Interviewer: What surface of the target does the binder cover?

Designer: A mostly helical patch on a DUF3793 family protein from Eubacteriales, with lysines and arginines beside nonpolar side chains. The structures and outcomes here are all model predictions, untested by experiment.

Interviewer: The target sequence is: MNKFERELIRHCSPTLAGMKTGNLFSYPFTSYCQLAEQLEQCNNTLNARGVYLEVLRINASRVLIYVYRQSRLLKDFSCPRVDSFLQDIGYRTEDLKSCLEFLSKRIQDSSEFPHEIGLFLSYQFEDVQGFIEHEGKNCKYCGCWKVYCNENEAIKLFNKYKKCTQAYYRRLLSGSSLRRLTVAA

The starting 71-residue minibinder is: SLEGLKKELKDLSPEEIRKKVAEYIEDIVFMFENGIISKKKFKAEIRFIKKHLSPFFKSKEELEELINKYL

The first candidate combines binder swaps Asp11→Thr and Glu45→Asp. Asp11, in a loop, has no steady target contact, while Glu45 on helix 3 forms a salt bridge with target Arg171. Worth it?

Designer: Probably not; binding is predicted to fall, and no reliable bound arrangement emerges. The shorter aspartate may struggle to reach Arg171, though either swap could be responsible.

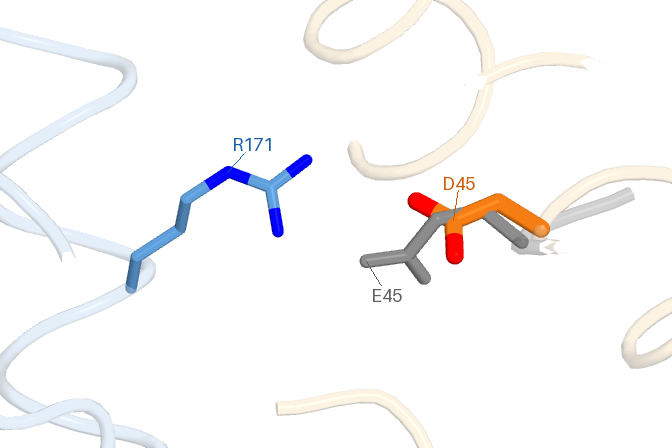
Glu45→Asp beside target Arg171, with the old side chain gray, the new one orange and target residues blue. Only one of the repeated predictions is pictured each time, with dashes for its possible hydrogen bonds; the text counts only contacts that most of the models share.

Interviewer: Binder Ile28, on helix 2, only grazes target Arg171. True or false: Ile28→Thr would favor binding.

Designer: True, as predicted. Threonine hydrogen-bonds to Arg171, which isoleucine's side chain cannot do, and that apparently outweighs binder Met31 losing its packing against the same arginine. This becomes the parent sequence, the one to beat.

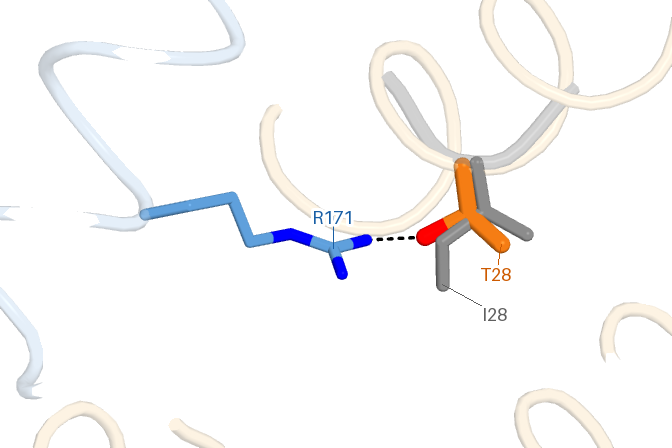
Ile28→Thr beside target Arg171.

Interviewer: Next come Gly4→Ser, Glu23→Pro and Tyr24→Asn. Binder Gly4 on helix 1 brushes target Ser174; on helix 2, Glu23 brushes target Arg170 and Tyr24 lies against Arg171. Would this candidate be preferred?

Designer: No, the parent sequence is predicted to bind better. Pro23 packs against Arg170, binder Glu26 gains a salt bridge to target Lys163, and Met31 regains its packing. But Ser4 and Asn24 make no steady contact, and binder Ser1 loses hydrogen bonds to Ser174. Removing the ring or putting proline in a helix could each be costly.

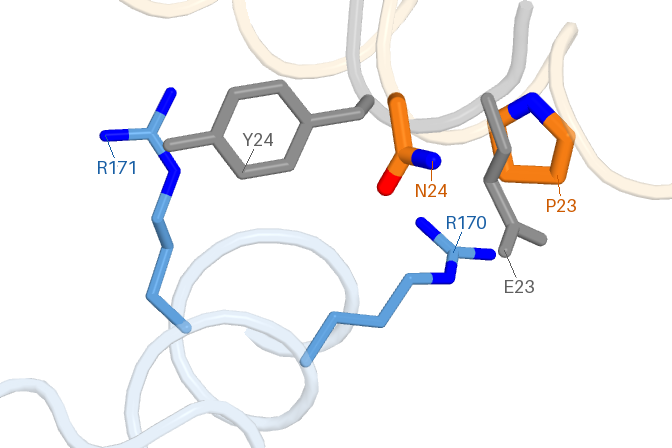
Glu23→Pro and Tyr24→Asn with target Arg170 and Arg171.

Interviewer: Take those same helix 2 residues, beside target Arg170 and Arg171. True or false: Glu23→Gln with Tyr24→Phe would outperform the parent sequence.

Designer: True, it is predicted to bind better. Gln23 packs against Arg170, and Phe24 keeps a ring against Arg171, suggesting the tyrosine hydroxyl is dispensable. Neither swap can take sole credit, and both are carried forward.

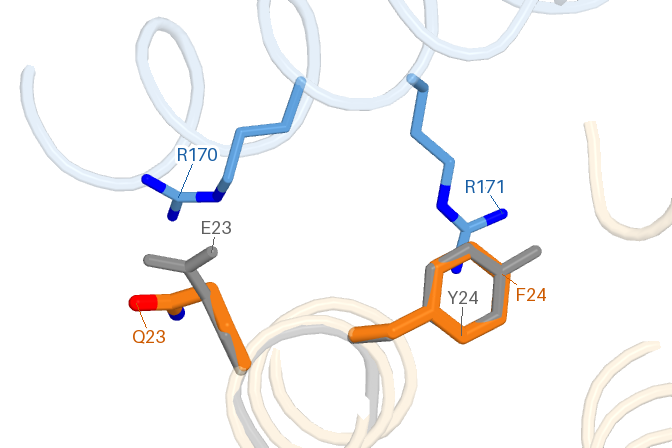
Tyr24→Phe and Glu23→Gln with target Arg170 and Arg171.

Interviewer: Binder Leu2, on helix 1, makes no lasting target contact. Is Leu2→Phe worth it?

Designer: Not for binding; no real change is expected. The ring finds no partner either, and neighboring Ser1 loses backbone hydrogen bonds to target Ser174 and Ser176 without evident cost. Leucine stays.

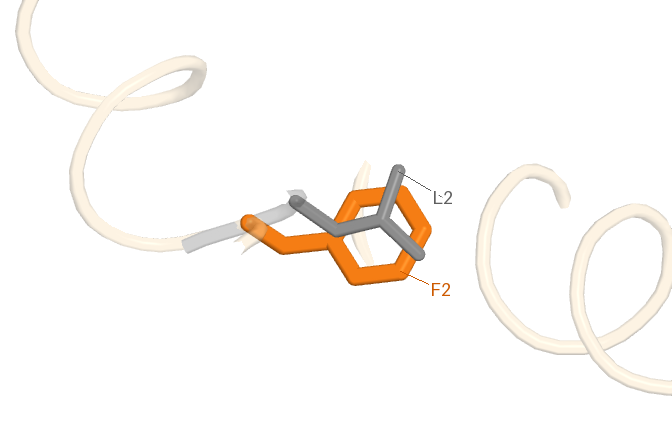
Leu2→Phe, with no target residue near enough to draw.

Interviewer: Binder Leu5 on helix 1 just reaches target Ser174, and Glu45 pairs with target Arg171. True or false: Leu5→Glu with Glu45→Lys would favor binding.

Designer: False; predicted binding falls sharply, with no dependable placement on the target. Lysine would bring a positive charge toward Arg171, and glutamate might disturb the packing of helix 1. Their effects can't be separated.

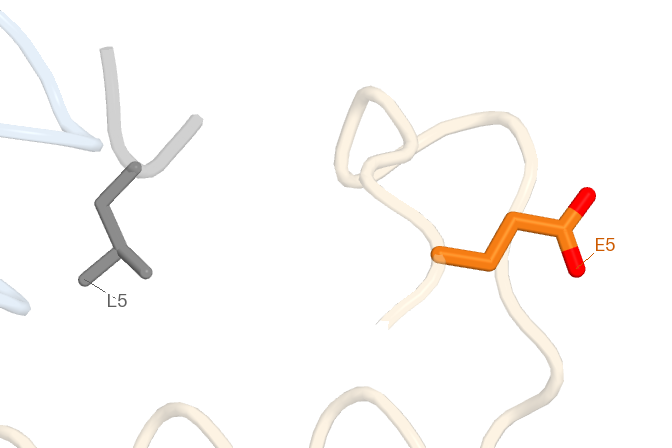
Leu5→Glu laid onto the parent sequence's pose, with no target residue near enough to draw.

Interviewer: Binder Glu8, also on helix 1, hydrogen-bonds to target Ser174. Would Glu8→Asp be preferred?

Designer: No; neither is predicted to bind appreciably better. The shorter aspartate only skims Ser174, so that hydrogen bond seems to contribute little. The parent sequence stands.

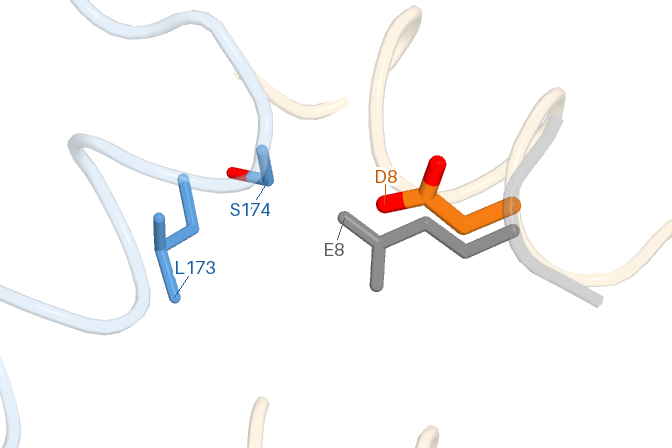
Glu8→Asp near target Leu173 and Ser174.

Interviewer: Now Leu2→Phe with Met31→Leu. Binder Leu2 has no steady contact, and Met31 on helix 2 lightly touches target Tyr168 and Arg171. True or false: this would outperform the parent sequence.

Designer: False, the two roughly tie in the prediction. Phe2 still finds no partner, but Leu31 nestles against target Ala167, Tyr168 and Arg171, and binder Ile36 gains target Met19. Meanwhile binder Asn34 loses its hold on target Lys160, and Ser1 its bond to Ser176. Gains and losses may cancel, and neither swap is kept.

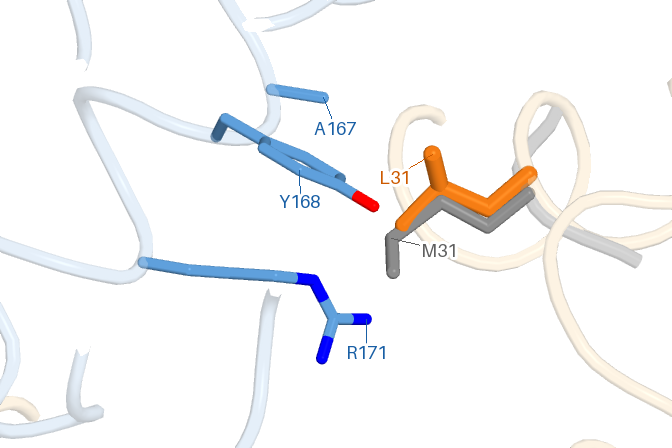
Met31→Leu with target Ala167, Tyr168 and Arg171.

Interviewer: Binder Ile36, in the loop after helix 2, rests on target Ala17 and Tyr168. Is Ile36→Lys worth it?

Designer: Probably not; a large drop in binding is predicted, and the complex becomes uncertain. This swap stands alone, so the cost belongs to it. The likely reason is that a charged, flexible side chain replaces a branched hydrophobe on a nonpolar patch.

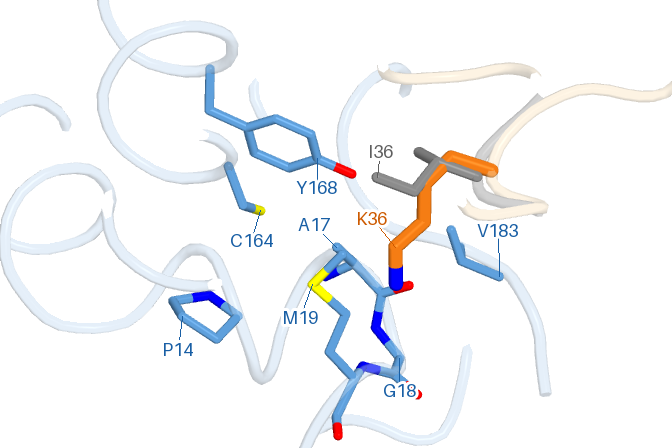
Ile36→Lys laid onto the parent sequence's pose, among target residues including Ala17, Met19 and Tyr168.

Interviewer: Binder Lys41 on helix 3 sits at the edge of contact with target Arg180. True or false: Lys41→Arg would favor binding.

Designer: False; predicted binding is about the same. The arginine lies near target Arg171 and Arg180, one positive charge for another with no attractive partner gained. Lysine stays.

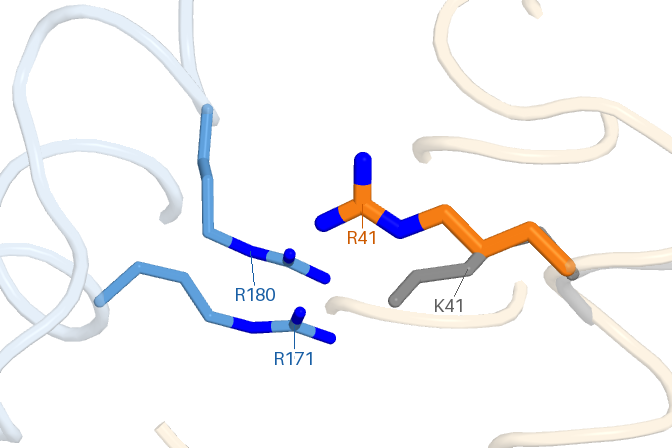
Lys41→Arg near target Arg171 and Arg180.

Interviewer: Consider Phe30→Gln, Lys41→Glu and Glu45→Leu. Binder Phe30 on helix 2 lies across target Lys160, Lys163 and Cys164, Lys41 grazes Arg180, and Glu45 pairs with Arg171. Would this be preferred?

Designer: No, the parent sequence is predicted to bind far better, and the candidate has no trustworthy docking. It gives up both a ring that covers the lysines' hydrocarbon stems and a salt bridge. Either loss could matter, and any benefit from Glu41 would be hidden.

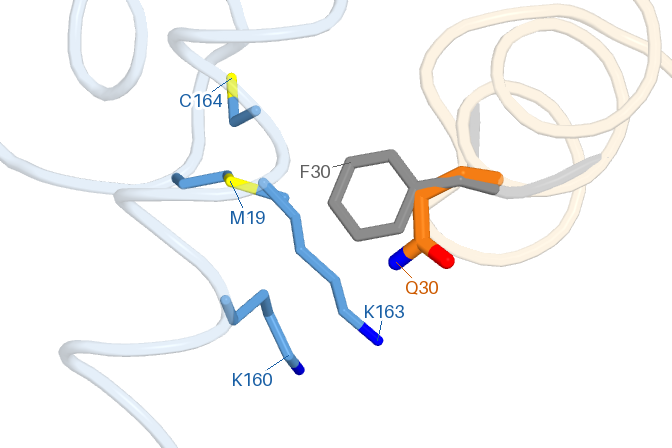
Phe30→Gln laid onto the parent sequence's pose, with target Met19, Lys160, Lys163 and Cys164.

Interviewer: Binder Asn34 on helix 2 touches target Met19 and Lys160, hydrogen-bonding to the lysine. True or false: Asn34→Tyr would outperform the parent sequence.

Designer: False, it is predicted to underperform by a wide margin. Tyrosine still packs against both but loses the hydrogen bond. That bond also vanishes in an earlier tie, so the contacts don't fully explain the drop; the bulky ring may fit poorly.

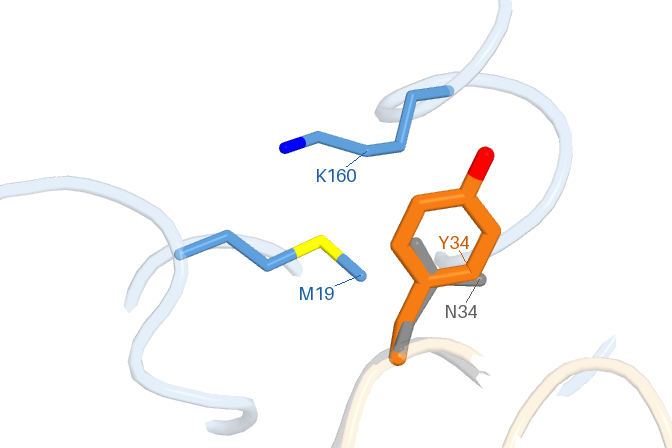
Asn34→Tyr with target Met19 and Lys160.

Interviewer: What about Ser1→Glu, Phe24→Ile and Glu45→Gln? Binder Ser1 hydrogen-bonds to target Ser174 and Ser176, while Phe24 and Glu45 both engage Arg171. Worth it?

Designer: Probably not; predicted binding drops steeply, and the binder can't be placed with confidence. Arg171 would lose both its aromatic neighbor and its charged partner, a plausible cause, though the altered terminus may contribute.

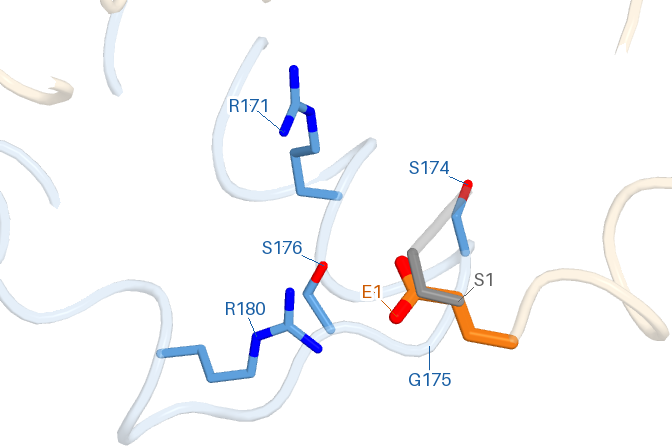
Ser1→Glu laid onto the parent sequence's pose, near target residues including Ser174, Gly175 and Ser176.

Interviewer: Take Glu8→Gln, Met31→Leu and Asn34→Glu. Binder Glu8 hydrogen-bonds to target Ser174, Met31 skims Tyr168 and Arg171, and Asn34 touches Met19 and bonds to Lys160. True or false: these would favor binding.

Designer: True, a gain is predicted. Gln8 hydrogen-bonds to the backbone of target Leu173 and packs against Ser174. Leu31 fits against Ala167, Tyr168 and Arg171, Glu34 forms a salt bridge with Lys160, and binder Ile36 picks up Met19. Leu31 brought no net gain alongside Phe2, so its new companions may matter, but none is isolated. All three join the parent sequence.

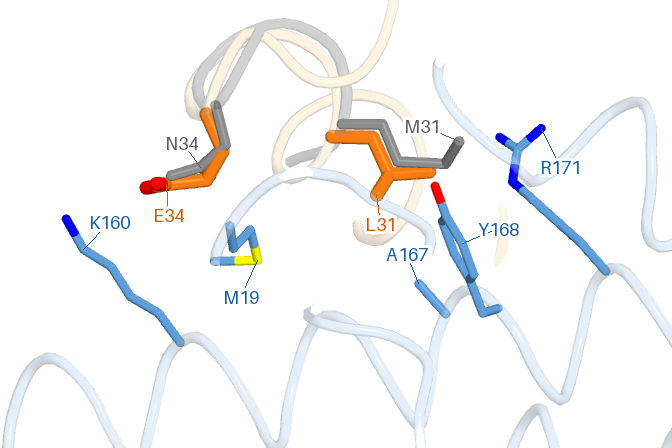
Asn34→Glu and Met31→Leu with target Met19, Lys160, Ala167, Tyr168 and Arg171.

Interviewer: Neither binder Leu2 nor Ile46, on helix 3, steadily contacts the target. Would Leu2→Phe with Ile46→Met be preferred?

Designer: No; predicted binding is about equal. Neither replacement finds a partner, and Ser1 loses its hydrogen bonds to target Ser174, again at little apparent cost. The parent sequence is unchanged.

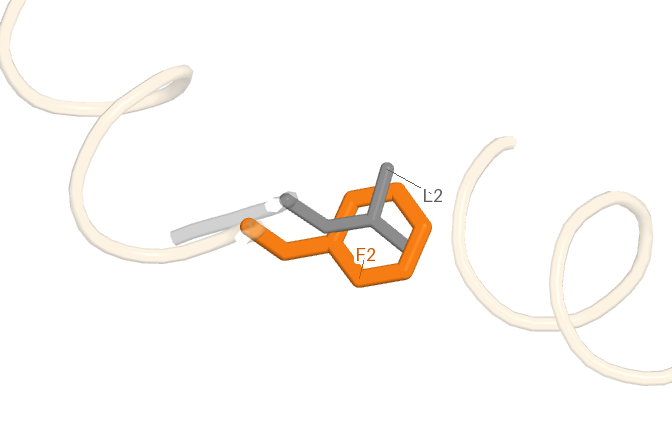
Leu2→Phe, with no target residue close enough to show.

Interviewer: Which design comes out best?

Designer: The one carrying Glu8→Gln, Glu23→Gln, Tyr24→Phe, Ile28→Thr, Met31→Leu and Asn34→Glu. It is predicted to bind far better than the starting design, with a confidently modelled interface.

Its sequence is: SLEGLKKQLKDLSPEEIRKKVAQFIEDTVFLFEEGIISKKKFKAEIRFIKKHLSPFFKSKEELEELINKYL

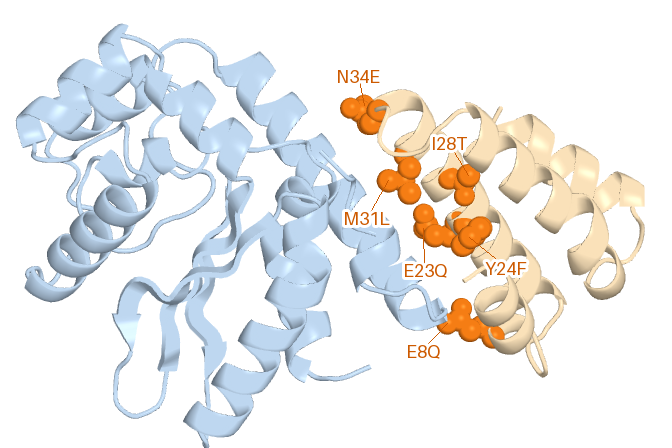
The whole final complex, target pale blue and binder pale orange, with side chains that differ from the start as orange spheres.

Interviewer: So what does this target want from a binder?

Designer: The predictions favor nonpolar packing bordered by partners for the target's positive charges, mostly from helix 2. Binder Ile36 sits on target Ala17, Met19 and Tyr168, Phe30 covers Lys160, Lys163 and Cys164, and Leu31 meets Ala167 and Tyr168. Target Arg171 is surrounded by a ring at binder position 24, a hydroxyl at 28 and a glutamate at 45. Binder Asp27 and Glu34 supply acids for target Arg170 and Lys160, while glutamines at 8 and 23 line the edges.

The clearest things to avoid are lysine at binder position 36 and tyrosine at 34. Candidates that give up Glu45, Phe30 or the ring at 24 also all fare worse, though always with other swaps present. The swaps tried at 2 and 46, and arginine at 41, offer no predicted gain.